User: The target is a DUF1398 domain-containing protein from Bacteroidota.

Target sequence: MFTIQHMKAAHAKVKSGADFPAYVKEIKQLGLIHYDFMVKDGRTVYHGVNGYEVSSAPIYPEQAISGKASSAALKQIIAEHQQGKSDFLAFCRLVAEAGVEKWVVNTEAMVCSYYDLSGNSMVAEPIPGNVC

Starting minibinder: MSERERKRRMLEAMEAMLPAMMDLAMIALARRRRHGHHGHHGHHEEDERVERRIERRFDSYMRRVDELRRELQ

Predicted complex (target, then binder):
């Protein structure tokens, strides 16, 4: 079964955005099914088969997730982040205010989805699967 | 706090955030490529500018990470 050290080793090979498809392939080969970025405290939870999971440490103090989810607000927050209007920590705070509990990278479906506290998908986007 | 210790703490924080920052950048680039399939000629230059901004932001982040890794090894 994979460990946090396996995930850290895979991340250490990333030098640019061009390395992302190879990273996804490597973690699939390690048995990763999906991983969740938890907006509450910034930890990543890595999920394998049979309910196996291992979690990174939190990266910031806990913040509240709004119970009033808004897909429209989330889309605006994502667009403004891409325009350089927020850094990563500000982005995490803003999506928490828009009701995002987590975003999930699913390596089987090859989709990244943002979920609210009730488990509803707010935004779903395909991820790159195979680029050499 | 010494300069070296400050740099070590900065590297630790940046490495902890790196997986999530990578995901955001890659999802954004994948979405922009899909959007460009609609064949709107006037939007190609704007999409390319947004893509370059996303790439430059990630590349700048990675350059700083690599610098700190070299200085602290």
């Amino acid at each position: 079964m994979f460990t946090i050290q396996h995930m850290k080793a895979a991340h250490a090979k990333v030098k640019s955005g061009a390395d992302f498809p190879a990273y996804v392939k490597e973690i699939k080969q390690l048995g990763l099914i999906h991983y969740d970025f938890m907006v509450k405290d910034g930890r990543t939870v890595y999920h394998g088969v049979n309910g196996y999971e291992v979690s990174s440490a939190p990266i910031y103090p806990e913040q509240a997730i709004s119970g009033k989810a808004s897909s429209a607000a989330l889309k605006q927050i994502i667009a403004e982040h891409q325009q350089g209007k927020s850094d990563f920590l500000a982005f995490c705070r803003l999506v928490a205010e828009a009701g995002v509990e987590k975003w999930v990278v699913n390596t089987e479906a090859m989709v990244c989805s943002y979920y609210d506290l009730s488990g509803n998908s707010m935004v779903a986007e395909p991820i790159p699967g195979n680029v050499c | 706090m010494s300069e070296r210790e400050r740099k070590r703490r900065m590297l630790e924080a940046m490495e902890a955030m790196l997986p999530a920052m990578m995901d955001l950048a890659m999802i954004a680039l994948a979405r922009r490529r899909r959007h460009g399939h609609h064949g709107h000629h006037g939007h190609h230059e704007e999409d390319e500018r947004v893509e370059r901004r996303i790439e430059r932001r990630f590349d700048s982040y990675m350059r700083r990470v690599d610098e700190l890794r070299r200085e602290l090894q």

Model: All structures and binding changes here are computed predictions, not laboratory measurements.

User: How does the binder mutant A16F/M26Q/A28T compare with the starting design, our template?

Model: It is predicted to bind worse. In the template's first helix, A16 rests against target I59, M26 against target G17 and F20, and A28 against target Q82. Enlarging the alanines may crowd the interface, and glutamine is a polar partner for an aromatic ring. The mutant has no reliable pose to check this against.

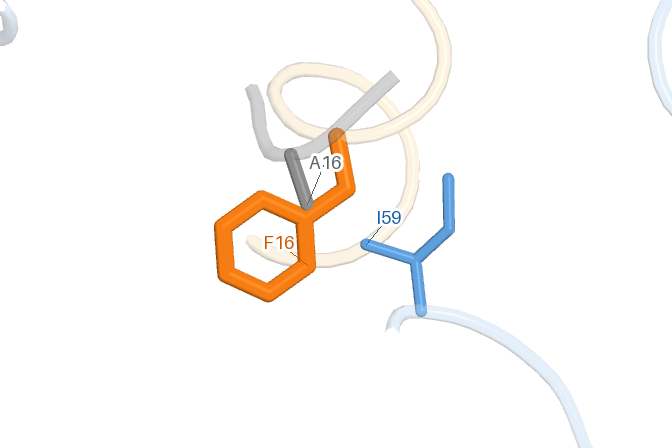
A16F near target I59, with the mutant overlaid on the template's pose; old side chains are gray, new ones orange and target residues blue. Only one of the repeated predictions is pictured each time, with dashes for its possible hydrogen bonds; the text counts only contacts that most of the models share.

User: Does R32T/R69E impair binding?

Model: No, predicted binding is about the same, and the template stays. Binder R32 gives up a hydrogen bond to target Q82, while replacing R69, in the second helix, removes a positive charge near target K15. Neither new residue makes a steady contact. These effects may cancel, or both may be minor.

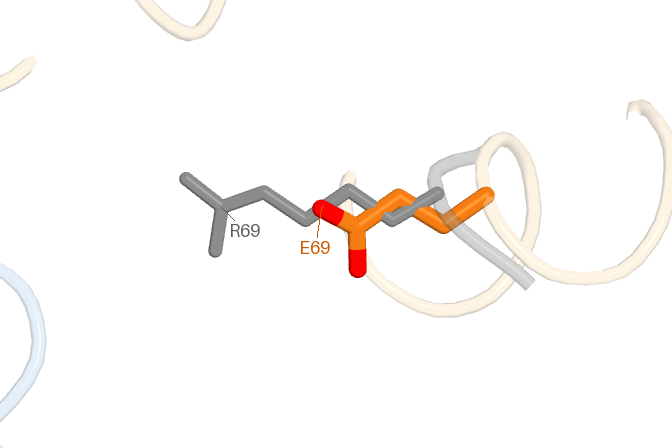
R69E, with the template overlaid on the mutant's pose and no target residue close enough to draw.

User: Tell me if A28V/R53I compromises binding.

Model: Yes, modelled binding is compromised. Binder A28 and R53 originally lie against target Q82 and Q83. Branched hydrophobic side chains may suit these polar neighbors poorly, though the new placement is uncertain.

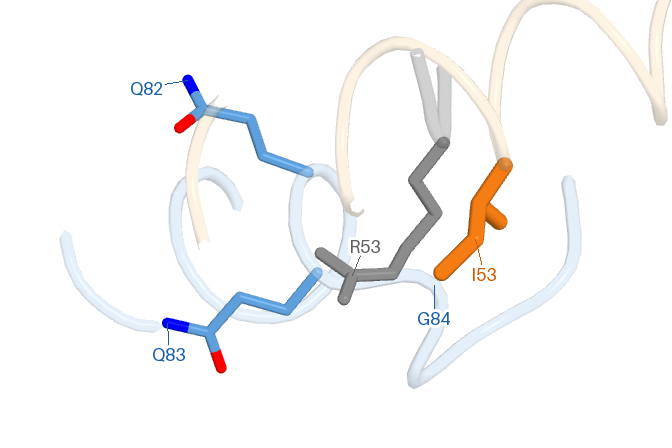
R53I beside target Q82, Q83 and G84.

User: Is binding stronger or weaker with A16G/A20E/R57M?

Model: Much weaker, by prediction, with no dependable pose. Binder A20 sits against target F37 and F88, where burying a glutamate could be costly. Methionine cannot reproduce R57's hydrogen bonds to the backbone of target H81 and S86, and glycine trims the contact with target I59 and may loosen the helix.

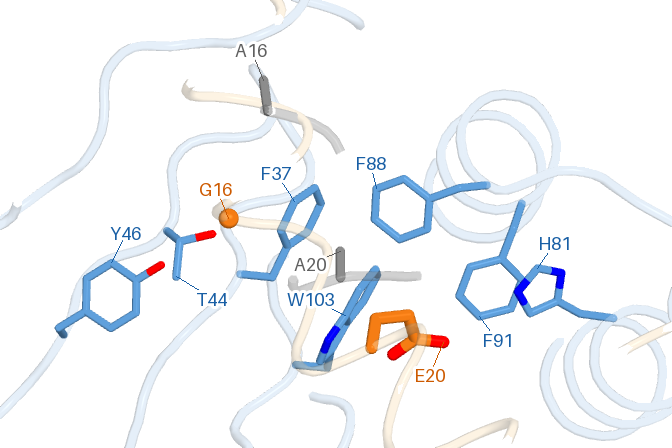
A20E and A16G with target residues including F37, F88 and W103.

User: True or false: M22F/R53Y binds less tightly than the template.

Model: True, as predicted. Binder M22 fits among target V14, F20 and Y23, and R53 lies along target Q83. Rigid rings may fit less easily than these flexible chains, but the mutant's contacts are unresolved.

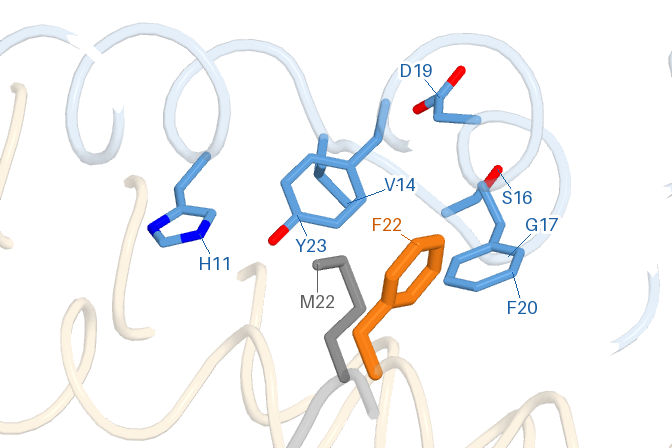
M22F among target residues including V14, F20 and Y23.

User: Is M21H/R31S an upgrade or a downgrade?

Model: A predicted upgrade, and it becomes the template. Binder H21 keeps methionine's contact with target F88, while S31 drops arginine's marginal contact with target Q82 and E125. Elsewhere, binder A25 and F58 gain target F20, A30 gains target I127, and M26 loses target G17. The helices may settle better, but neither substitution can be credited alone.

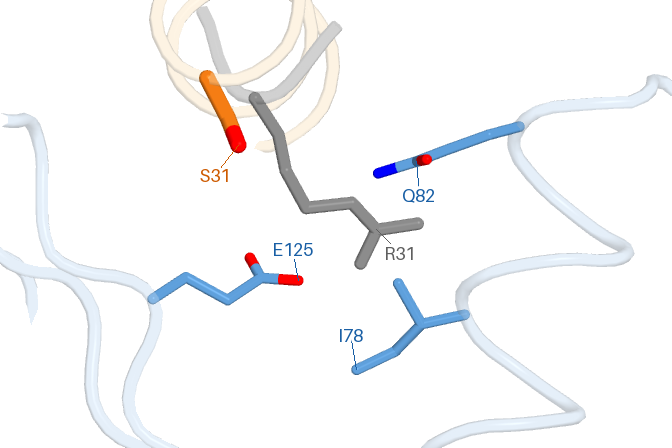
R31S near target I78, Q82 and E125.

User: How does A25M/R69G compare with this template?

Model: It is expected to bind far worse, and its pose is uncertain. Binder A25 lies against target F20, possibly leaving no room for methionine. Glycine removes the charge near target K15 but may destabilize the second helix.

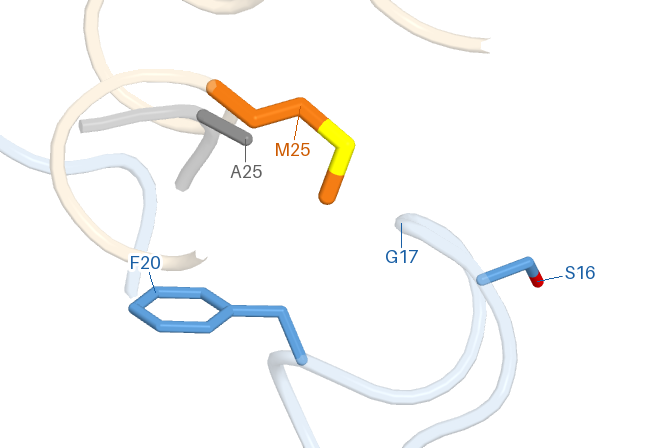
A25M beside target S16, G17 and F20.

User: Does L24F/R32Y impair binding?

Model: Yes, severely in the prediction. Binder L24 occupies an aromatic pocket formed by target F88, F91 and W103, and R32 hydrogen-bonds to target Q82. Both become bulky rings, and without a credible pose I cannot tell whether one or the combination is responsible.

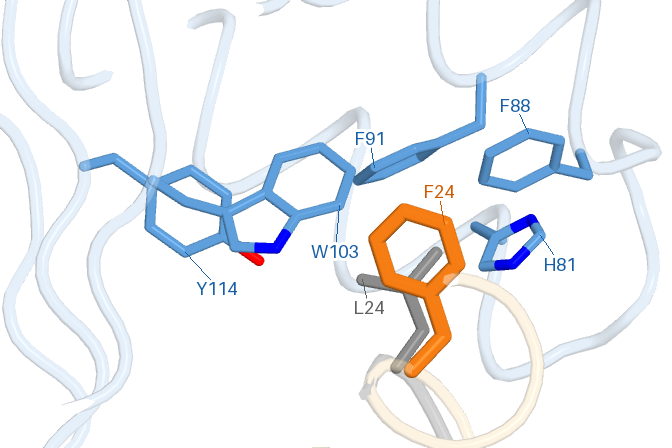
L24F near target H81, F88, F91, W103 and Y114, with the mutant overlaid on the template's pose.

User: Tell me if P19F/M26I compromises binding.

Model: Yes, predicted binding falls sharply, and no clear pose emerges. Binder P19 touches target H11, and M26 touches target F20. Phenylalanine needs much more room than proline, and branched isoleucine may lack methionine's reach.

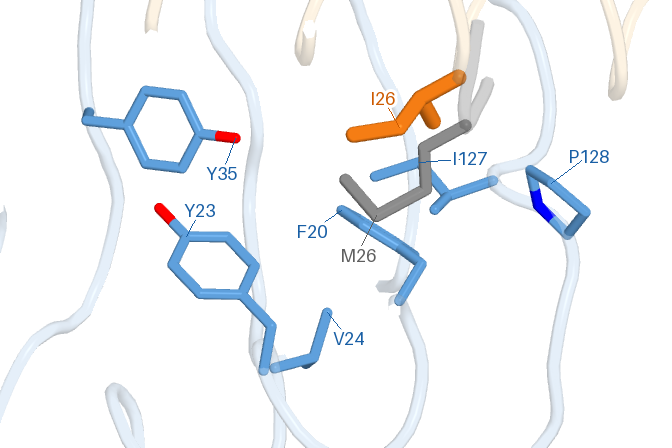
M26I with target residues including F20, Y23 and P128.

User: Stronger or weaker for L18H/R34P/D59S?

Model: Far weaker, as modelled, with no trustworthy pose. The old contacts explain little: binder L18 only grazes target H11, D59 grazes target S16 and G17, and R34 has no steady partner. Proline might disrupt the end of the first helix.

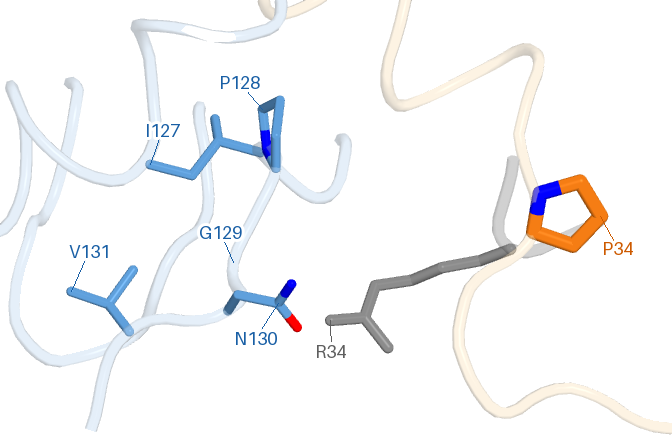
R34P beside the target loop from I127 to V131.

User: True or false: A20N/L24F/V50I binds less tightly than the template.

Model: False; it is predicted to bind far more tightly and becomes the template. Binder F24 keeps leucine's contacts with target F88, F91 and W103 and adds H81, suggesting a better-filled pocket. Binder N20 touches target F88 and W103, where alanine touched F37 and F88, and position 50 moves from target Q82 to Q83.

The pose also shifts: binder E12 gains a salt bridge to target K8, while A16 and M17 loosen their hold on target I59 and L89, respectively. Since L24F also appears in the unsuccessful L24F/R32Y, its value seems to depend on the accompanying substitutions.

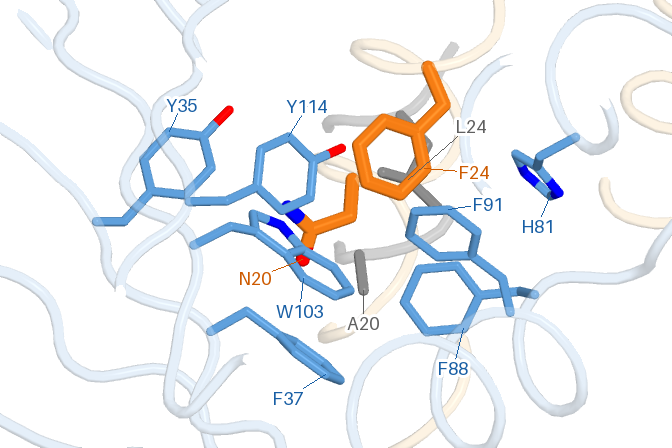
L24F and A20N with target residues including H81, F88, F91 and W103.

User: Is L18V/M22L/M26A an upgrade or a downgrade?

Model: A large predicted downgrade. Binder V18 still touches target V14, and L22 keeps target V14, F20 and Y23 while adding G17. Binder A26 retains target F20 and P128 but loses methionine's reach to V131. Binder F24 also loses target H81, although N20 gains a hydrogen bond to target Y35. Looser packing may contribute, but these modest changes do not fully explain the drop.

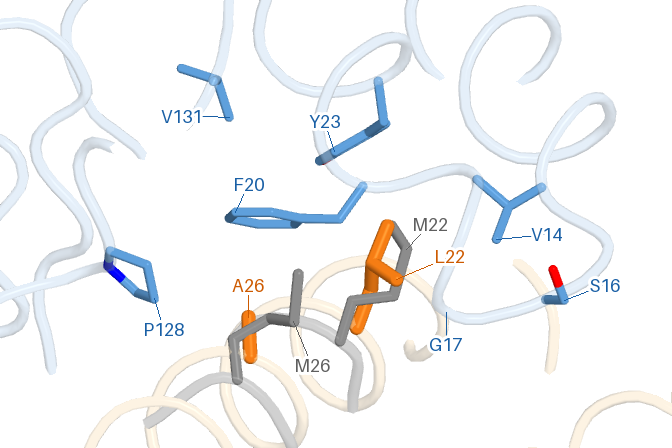
M22L and M26A with target residues including V14, F20, Y23, P128 and V131.

User: How does E12Q/I50N/R57A compare?

Model: Its computed binding is far worse, with no settled pose. Binder Q12 cannot form the salt bridge to target K8, and N50 replaces a hydrophobic side chain against target Q83. Alanine removes R57's hydrogen bonds to target H81 and the S86 backbone. Any of these could matter.

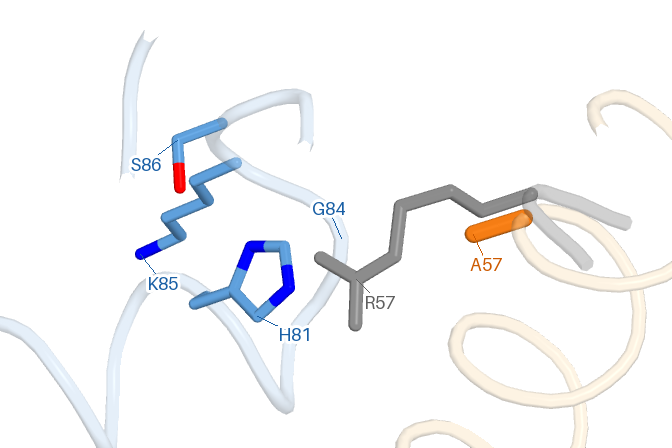
R57A beside target H81, G84, K85 and S86.

User: Does E15D/A16V/I27L impair binding?

Model: Yes, predicted binding is impaired, despite new contacts. Binder position 15 trades packing against target A12 for hydrogen bonds to H11. Binder V16 packs against target S56 and I59 and makes a backbone hydrogen bond with T44, where alanine was only loosely engaged. Binder L27 keeps isoleucine's partners, target E125 and I127. However, binder E12 loses packing with target K8, D23 loses target V105, and R69 loses its hydrogen bond to the target A12 backbone. These losses may outweigh the gains.

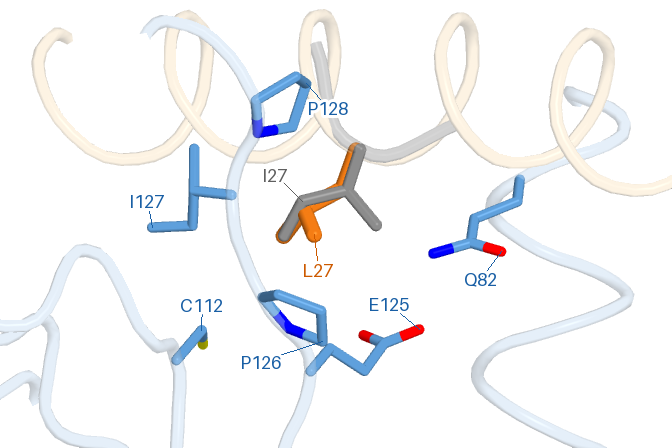
I27L with target residues including E125, I127 and P128.

User: Tell me if N20F/M26I compromises binding.

Model: Yes, heavily in the prediction, leaving the placement unclear. Phenylalanine may overfill the space that binder N20 occupies against target F88 and W103. Isoleucine may fit less well than M26 across target F20, P128 and V131.

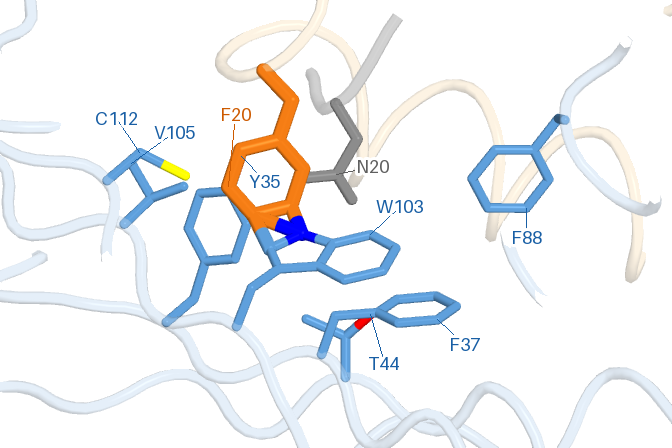
N20F among target residues including Y35, F37, F88 and W103.

User: Stronger or weaker for E15Y/N20D/R69E?

Model: Much weaker is the prediction, without a reliable pose. Binder D20 is about asparagine's size but brings a charge toward target F88 and W103. In this template, R69 hydrogen-bonds to the backbone of target H11, A12 and V14, a role glutamate cannot copy even though R69E was tolerated earlier. Tyrosine also adds bulk where binder E15 meets target A12.

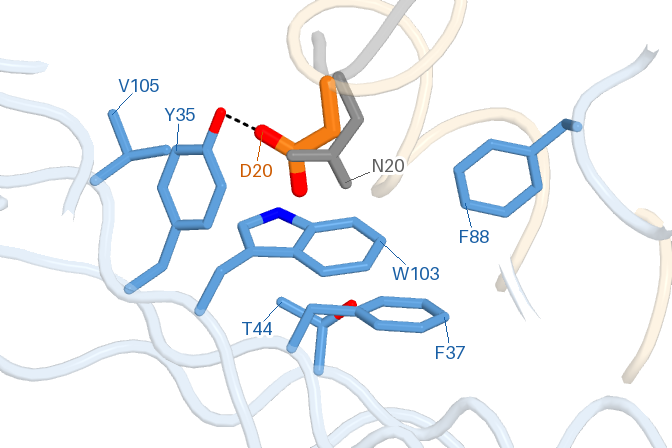
N20D among target residues including F37, F88 and W103.

User: True or false: N20D/M22L/F24L binds less tightly than the template.

Model: True, far less tightly by prediction, and its contacts cannot be assigned. Binder position 20 again gains a charge beside aromatic rings, M22 becomes branched against target V14, F20 and Y23, and F24 loses the ring that reaches target H81. Leucine served at 24 in earlier templates, so its return may be only part of the explanation.

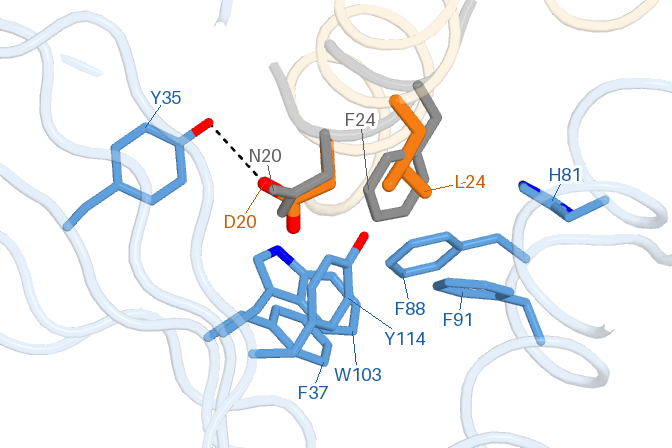
F24L and N20D with target residues including H81, F88, F91 and W103.

User: Which design is best overall, and what does this target want?

Model: The best carries A20N/M21H/L24F/R31S/V50I. It has a confidently modelled interface and is predicted to bind far better than the start.

Final sequence: MSERERKRRMLEAMEAMLPNHMDFAMIALASRRRHGHHGHHGHHEEDERIERRIERRFDSYMRRVDELRRELQ

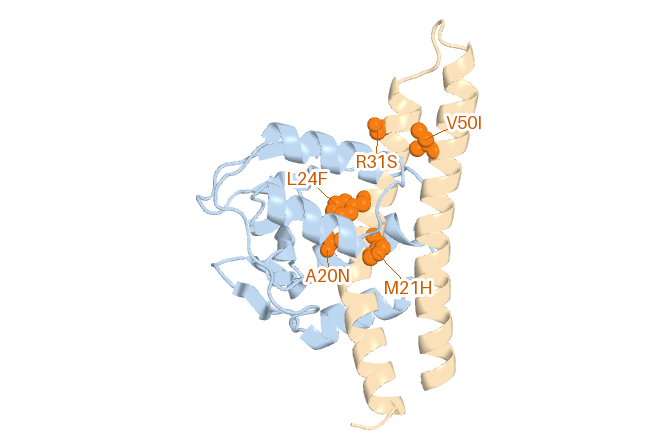
The whole final complex, with the target pale blue, the binder pale orange and side chains that differ from the start as orange spheres.

The predictions favor a first helix that covers the target's aromatic patches. Binder F24 fills the pocket of target H81, F88, F91 and W103, with a small, uncharged residue at 20 and histidine at 21 alongside. Flexible methionines at binder 22 and 26 flank target F20, and I27 meets target E125 and I127.

They also favor polar anchors: binder E12 paired with target K8, D23 hydrogen-bonded to target Y35, and arginines at 53, 57 and 69 bonded to the target's backbone.

Mutants with charge or a large ring at binder 20, more bulk at 16, 19, 25 or 28, replacements for M22, M26 or R57, or new helical glycines or prolines all fare worse in the predictions. Those substitutions always come in combination, so each is a caution and its individual cost remains uncertain.